The target was the copper chaperone PCu(A)C from Sphingomonadales.

Target sequence: MRWTPLFLGLALLAGCDSATEQPTAEPIEGMDAKAGITVSDARLVLPVVDGRPGAIYLTLANTSDKETELAAIYLDGADRVELHESKMDNGVMTMETVDGIAIPAGQTVALEQGGLHAMVFGIDPADESATREITLTFADGDKTSLDAKVERVGEAAN

Starting minibinder sequence: DWQEKLRFLLKKIRETVKKNFSPEDEKEVIKFIYKIEEASKGSSKKSKLKVLTILIKMFIFIFKKKGDNEEVDKLLDLMELMINFLKRLLQ

Modelled complex:
């Protein structure tokens, strides 16, 4: 069929097809621990040197009609992860720990440089992984896990 | 404006190292600052990458020399924010 090859470009491989089905990449909802929340652009920035914290940045989209709150991030092997907000006040940049990050109904919130972010303590700047799994815990106790892309500061600088 | 954020950071670096480091180590940090100030006059990707490279080298120098100094630890936190900010701008 004219457009079918596109789909079956893989045959998809499996028969079967249950055809209806299928080419979907497994829904990210394969991790359906938190309905209505989509996580994207997750990155783990390794420490500049051993003994300094790393950082996690990510984007949370709330497609539901209820506000939720990110309460914690977990990374296996880290000593702890803290949620922080950076602020510029009269030319002075400061950081403060926050207890959680609200994600209003229908909105998208980014953990990004110069704003909200996570600091990761006790991780190895020489980690050679391409990705590391992180687990987000929301204020209602729901969890979702995903892979964060590992980025190396010293490597990128050269 | 990344150049303005950088200028405030460099001022804070000067003040903190003058207060907390030996004159010899302060002199080395001032050399890094001069190189960063010169590289930051352009706004190209090449300028940002050069600033990022020097800022990381200065960070490592300060980290090695800081000892157990909380004020310098807070400075390193601010430098990490700028480093990560420049990395994002370069992507």
């Amino acid at each position: 069929m004219r457009w079918t090859p596109l789909f079956l470009g893989l045959a998809l491989l499996a028969g079967c097809d249950s055809a209806t089905e299928q080419p979907t990449a497994e829904p990210i909802e394969g991790m359906d621990a938190k309905a209505g929340i989509t996580v994207s652009d997750a990155r783990l920035v390794l420490p500049v040197v051993d003994g300094r914290p790393g950082a996690i940045y990510l984007t949370l989209a709330n497609t539901s009609d209820k506000e939720t709150e990110l309460a914690a991030i977990y990374l296996d092997g880290a000593d702890r992860v803290e949620l922080h907000e950076s602020k510029m006040d009269n030319g002075v940049m400061t950081m403060e720990t926050v207890d959680g990050i609200a994600i209003p109904a229908g909105q998208t919130v980014a953990l990004e440089q110069g704003g909200l972010h996570a600091m990761v303590f006790g991780i190895d700047p020489a980690d050679e992984s391409a990705t590391r799994e992180i687990t987000l815990t929301f204020a209602d106790g729901d969890k979702t896990s995903l892979d964060a892309k590992v980025e190396r500061v010293g490597e990128a600088a050269n | 404006d990344w150049q303005e954020k950088l200028r405030f950071l460099l001022k804070k670096i000067r003040e903190t190292v003058k207060k907390n480091f030996s004159p010899e180590d302060e002199k080395e940090v001032i050399k890094f600052i001069y190189k960063i100030e010169e590289a930051s006059k352009g706004s190209s990707k090449k300028s940002k990458l050069k600033v990022l490279t020097i800022l990381i080298k200065m960070f490592i120098f300060i980290f090695k020399k800081k000892g157990d100094n909380e004020e310098v630890d807070k400075l390193l936190d601010l430098m990490e924010l700028m480093i990560n900010f420049l990395k994002r701008l370069l992507q």

Every structure and every effect on binding described here came from a computer prediction, and none was measured in a laboratory.

## Step 1: F63I and K87R

We begin with two changes to the starting design, our first incumbent. F63I replaced a helix 3 phenylalanine that rested on the target's Val49 and Arg52. K87R replaced a helix 4 lysine that touched the target's Val153 and hydrogen-bonded to its Arg152 backbone.

The variant's predicted interaction lost strength against the incumbent, and both changes were dropped. The binder could not be placed reliably, so there were no new contacts to explain the loss.

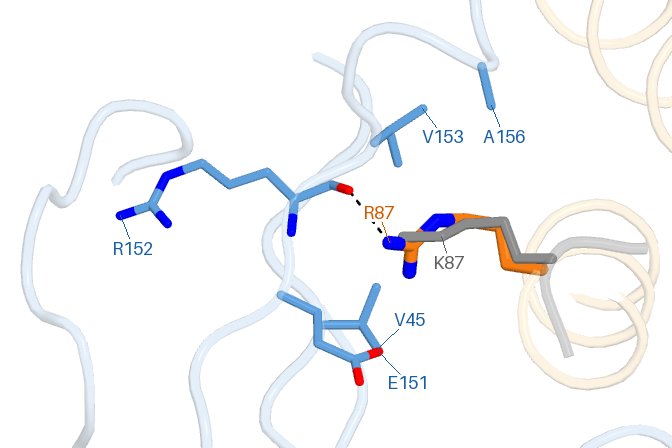
K87R near target Val45, Glu151, Arg152, Val153 and Ala156, with the old side chain in gray, the new one in orange and the target's residues in blue. In every panel, a dashed line is a polar contact in that particular model; only those that persist from model to model count as bonds in the text.

## Step 2: K12M

K12M altered a helix 1 lysine that had no steady hold on the target.

For this binder, the modelled association was on par with the incumbent, which stayed. Met12 reached the target's Val92 and Met93, and the binder's Leu9 also met Met93, but the extra nonpolar contact brought no evident benefit.

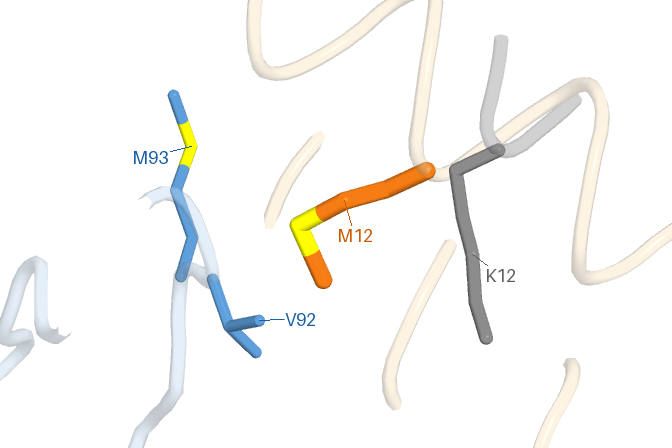
K12M beside target Val92 and Met93.

## Step 3: L52S

Next came L52S, in helix 3, where the leucine only grazed the target's Ala157.

Under this change, predicted affinity moved downward, and the leucine was retained. No dependable binding arrangement emerged. So faint a contact hardly explains the loss; perhaps leucine supported the binder's own fold, since serine is smaller and less comfortable in a helix.

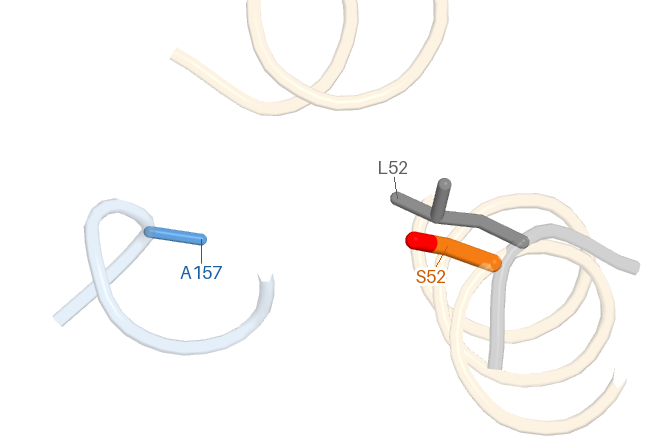
L52S with target Ala157.

## Step 4: L78F

Now consider L78F, in helix 4. The leucine there lay against the target's Met93.

The computed interaction gained a great deal of strength, and this variant became the incumbent. Phe78 kept the contact with Met93 and extended across the target's Thr94 and Met95. Aromatic rings pair well with methionine, and the broader side chain probably covered this strand more fully. Because the change came alone, we can give it the credit.

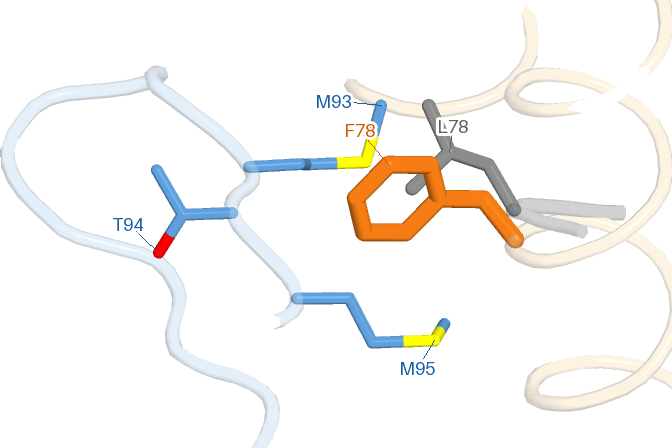
L78F against target Met93, Thr94 and Met95.

## Step 5: M82S

M82S replaced a helix 4 methionine that made no consistent target contact.

The predicted association was level with the incumbent's, and the change was not kept. Ser82 did not engage the target either. A hydrogen bond from the binder's Gln91 to the target's Glu151 disappeared, which suggested that this bond mattered little.

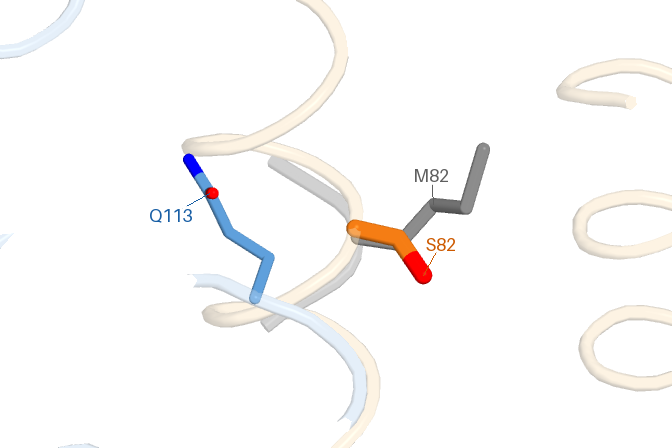
M82S with target Gln113.

## Step 6: K5R and F8A

K5R and F8A arrived together in helix 1. Lys5 had no regular partner on the target, while Phe8 leaned on the target's Met88 and Gly91.

Expected affinity moved upward, and both changes were carried forward. Arg5 just brushed the target's Met88 and Gly114, and Ala8 settled against its Met93. Removing a bulky ring may have let the helix fit more comfortably, although neither change was tested alone.

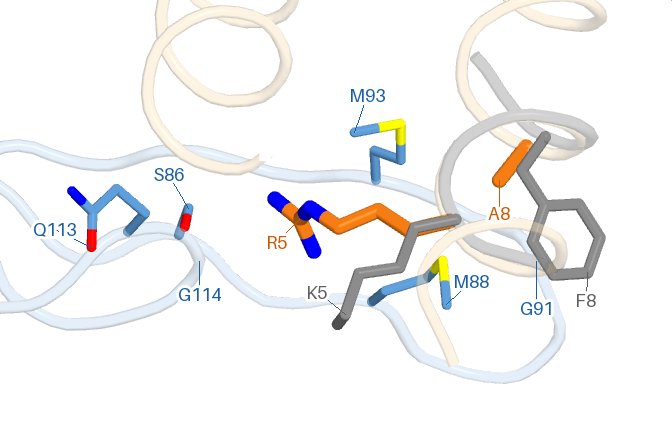
F8A and K5R among target Ser86, Met88, Gly91, Met93, Gln113 and Gly114.

## Step 7: F63L and L76I

This step combined F63L in helix 3 with L76I in helix 4. Both original residues pressed against the target's Arg52, and Phe63 also touched its Val49.

The modelled interaction lost much of its strength, so the incumbent stood. The variant found no convincing position on the target. Both variants that gave up Phe63 had now fared poorly, hinting that a flat ring suited the arginine's flat end, but each carried a second change that could have been responsible.

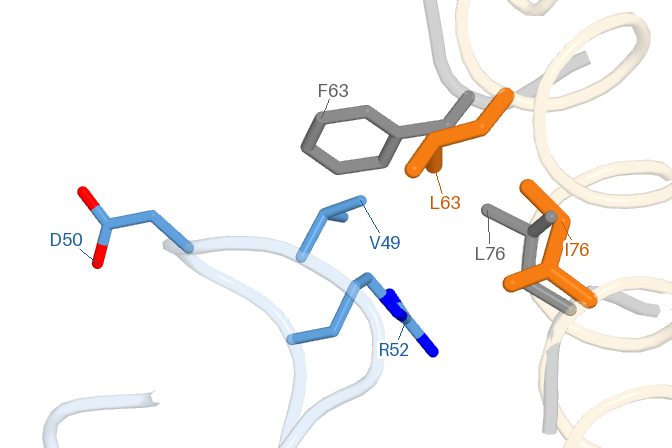
F63L and L76I around target Val49, Asp50 and Arg52.

## Step 8: D73S and F85M

D73S and F85M both fell in helix 4. Asp73 formed a salt bridge with the target's Arg52, and Phe85 sat against the target's Gln113.

For the binder carrying this pair, the predicted association was favored, making it the new incumbent. Ser73 hydrogen-bonded to Arg52 through both side chain and backbone, while Met85 stayed on Gln113. The binder's Asn84 also reached Gln113, and its Leu9 and Lys12 met the target's Met93. Those scattered gains suggested a small resettling of the binder, which either change might have allowed.

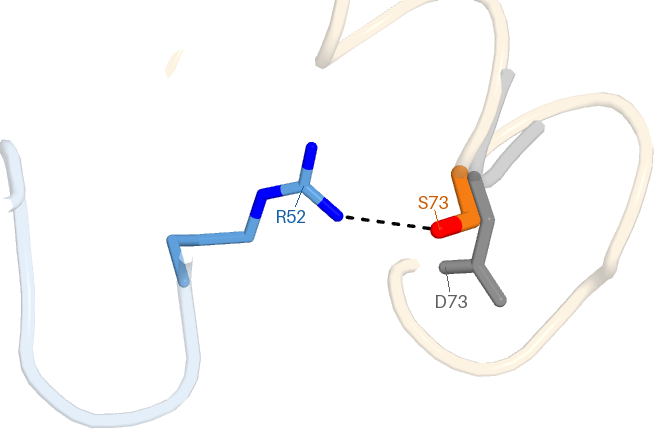
D73S beside target Arg52.

## Step 9: R5I and F59Q

R5I replaced the helix 1 arginine, which by then rested on the target's Met88. F59Q replaced a helix 3 ring lying against the target's Val48 and Arg52.

Computed affinity fell steeply, and the pair was discarded. No trustworthy complex could be modelled. Polar glutamine was plausibly a poor substitute for a ring covering valine, though isoleucine at position 5 may have contributed.

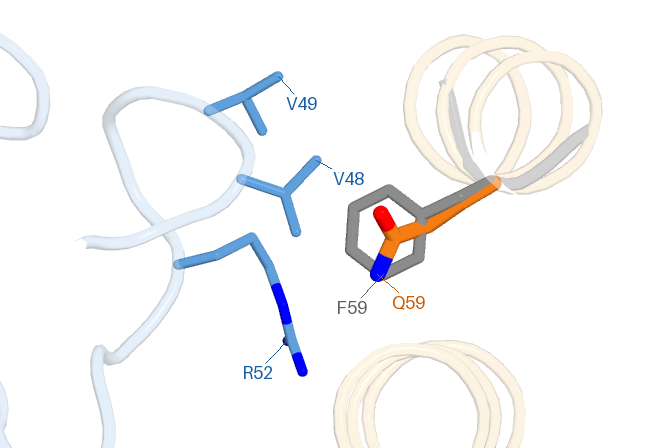
F59Q, with the variant laid onto the earlier design's pose, near target Val48, Val49 and Arg52.

## Step 10: K87H and R88Y

K87H and R88Y take us to the end of helix 4. Lys87 hydrogen-bonded to the target's Arg152 backbone and touched its Val153. Arg88 formed a salt bridge with the target's Asp41, but also lay against its similarly charged Arg43.

The predicted interaction gained strength over the incumbent, and both changes were adopted. His87 kept Val153 and hydrogen-bonded to the target's Glu151, while Tyr88 lay across Arg43 and Gln113. Elsewhere, the binder's Ile83 met the target's Val48, and its Asn84 and Gln91 let go of Gln113 and Glu151, respectively. The new hydrogen bond or relief of charge repulsion could have helped.

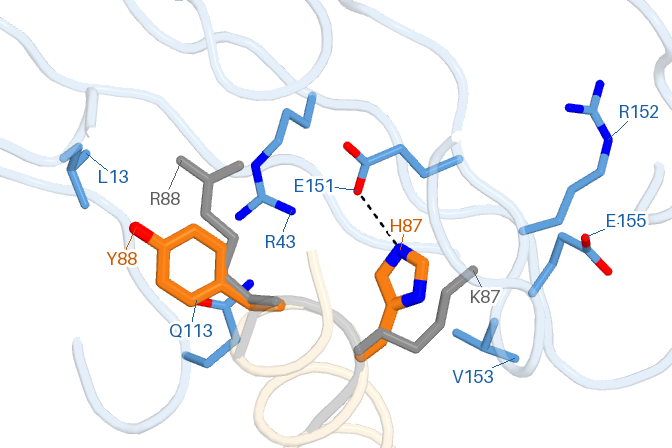
K87H and R88Y, with the old binder laid onto the new pose, among target Leu13, Arg43, Gln113, Glu151, Arg152, Val153 and Glu155.

## Step 11: E4D and I83V

E4D and I83V each shortened a side chain. Glu4, in helix 1, touched the target's Met88, and Ile83, in helix 4, spanned the target's Val48 and Val153.

The computed association was on par with the incumbent, which remained in place. Asp4 only skimmed Met88, and Val83 retained Val153 alone. The trimmed contacts apparently contributed little.

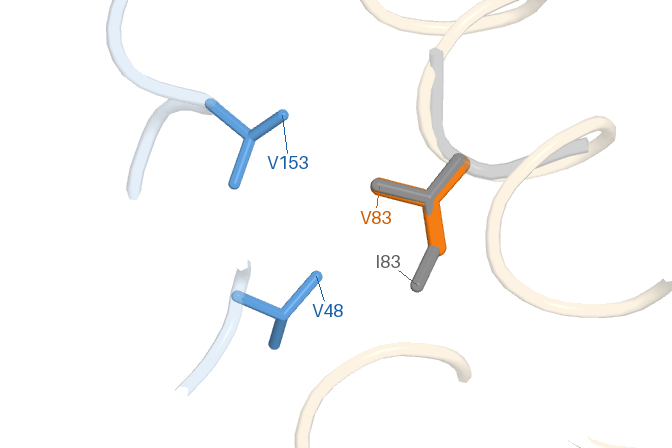
I83V with target Val48 and Val153.

## Step 12: S73E and Y88N

In helix 4, S73E replaced the serine hydrogen-bonded to the target's Arg52, and Y88N replaced the tyrosine on its Arg43 and Gln113.

Predicted affinity did not move appreciably, and neither change was kept. Glu73 formed a salt bridge with Arg52, while Asn88 touched only Gln113. Both positions seemed tolerant, though opposing effects could have cancelled.

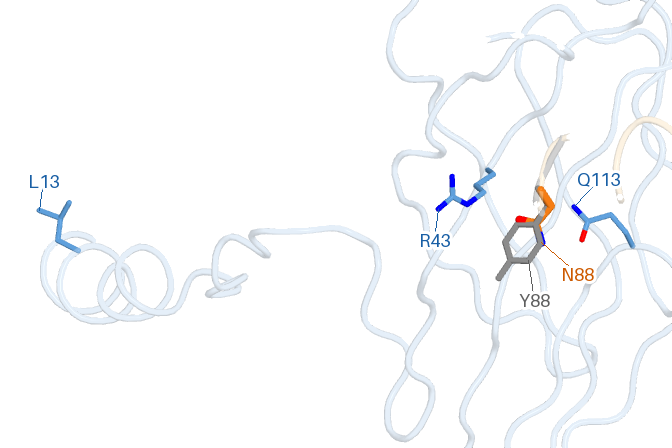
Y88N near target Leu13, Arg43 and Gln113.

## Step 13: F59W and Y88Q

F59W enlarged the helix 3 ring on the target's Val48 and Arg52. Alongside it, Y88Q removed the helix 4 ring from the target's Arg43 and Gln113.

The modelled interaction was far weaker than the incumbent's, and the variant was set aside. Trp59 added the target's Val49 to the old contacts, and Gln88 hydrogen-bonded to Arg43 while touching Gln113. But notice what happened nearby: the binder's Ile60 lost Val49, its Leu76 lost Arg52, and its Ser73 lost the backbone hydrogen bond to that arginine. With asparagine tolerated at position 88, crowding by tryptophan was the likelier cause, though it was not isolated.

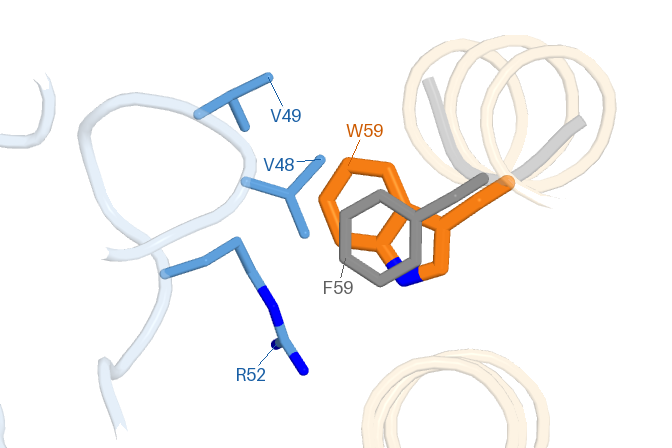
F59W against target Val48, Val49 and Arg52.

## Step 14: K12Y

K12Y brings us back to helix 1, where Lys12 now lay along the target's Met93.

For this binder, the expected association matched the incumbent's, so lysine stayed. Tyr12 touched the same methionine. With methionine also neutral here earlier, the position appeared to accept various long side chains.

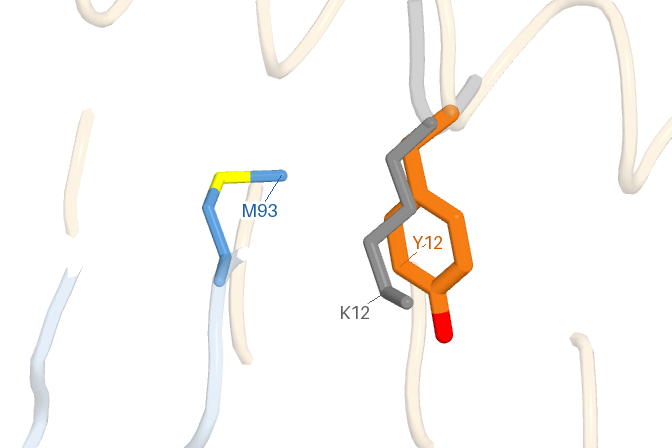
K12Y beside target Met93.

## Step 15: S73D and Y88R

S73D and Y88R restored two starting residues in helix 4. Ser73 had been hydrogen-bonding to the target's Arg52, and Tyr88 covering its Arg43 and Gln113.

Computed affinity held about steady, and the incumbent was unchanged. Asp73 regained its salt bridge to Arg52, and Arg88 bridged to the target's Asp41 while touching Gln113 and the like-charged Arg43. The binder's Ile60 also reached the target's Ala157. This hinted that F85M and K87H mattered more than their partners in steps 8 and 10, although a double reversal could not establish it.

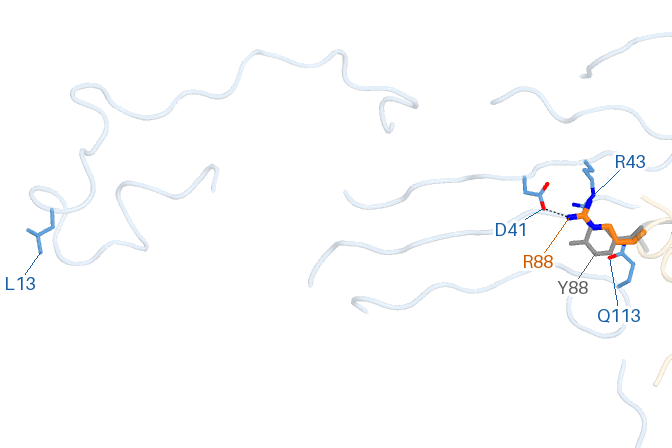
Y88R among target Leu13, Asp41, Arg43 and Gln113.

## Step 16: L52Y and F78Y

L52Y replaced the helix 3 leucine, then in glancing contact with the target's Gly154. F78Y added a hydroxyl to the helix 4 ring on the target's Met93, Thr94 and Met95.

The predicted interaction kept roughly the incumbent's strength, and the pair was not adopted. Tyr52 rested on the target's Val153 and Gly154, hydrogen-bonding to the latter's backbone. Tyr78 preserved the ring's contacts and bonded to the Met95 backbone. These bonds may only have repaid the cost of taking polar groups out of water.

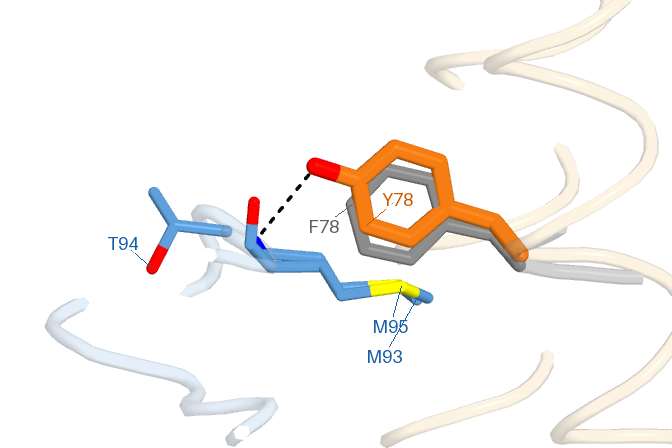
F78Y against target Met93, Thr94 and Met95.

## Step 17: I83Y

I83Y put a ring in helix 4 where isoleucine touched the target's Val48 and Val153.

The modelled association was comparable to the incumbent's, and isoleucine remained. Tyr83 met the same valines. Since a smaller residue had also been tolerated, size seemed to matter little here.

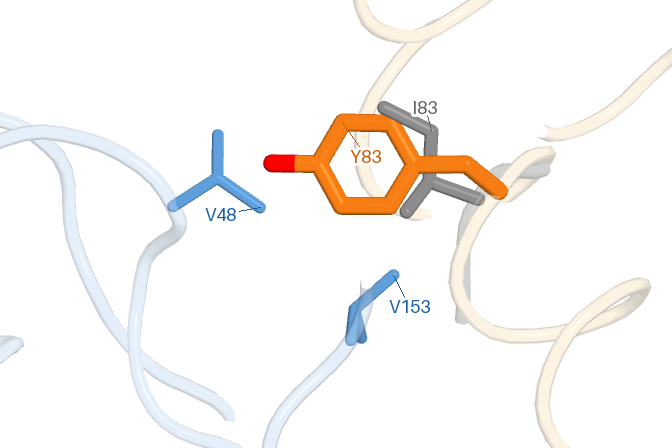
I83Y with target Val48 and Val153.

## What the predictions favored

The best design overall was the incumbent from step 10, carrying K5R, F8A, D73S, L78F, F85M, K87H and R88Y. It was predicted to bind far better than the start, with a confidently modelled interface.

Final sequence: DWQERLRALLKKIRETVKKNFSPEDEKEVIKFIYKIEEASKGSSKKSKLKVLTILIKMFIFIFKKKGDNEEVSKLLDFMELMINMLHYLLQ

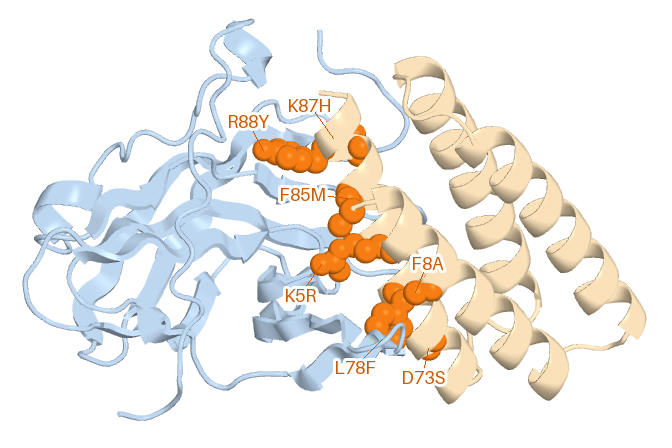
The whole final complex, with the target in pale blue, the binder in pale orange and side chains that differ from the start as orange spheres.

So what did this target want? Most clearly, the predictions favored an aromatic ring at binder position 78, across the target's Met93 to Met95. They also favored designs that kept the binder's Phe59 and Phe63 against the target loop bearing Val48, Val49 and Arg52. The binder surrounded that arginine with Leu76, salt bridges from Asp77 and Glu80, and a serine or acidic residue at 73. Its Leu81 touched the target's Met95 and His117, and its Asn84 hydrogen-bonded to Tyr57, though positions 77, 80, 81 and 84 were never varied.

On the weaker evidence of paired changes, the predictions favored small alanine at binder position 8, flexible methionine at 85 and a hydrogen-bonding histidine at 87. Positions 12, 82, 83 and 88 looked permissive, and extra contacts alone were no guarantee of a predicted gain. The changes to avoid were serine at binder position 52 and, probably, loss of the ring at 63 or a polar or bulkier replacement for Phe59.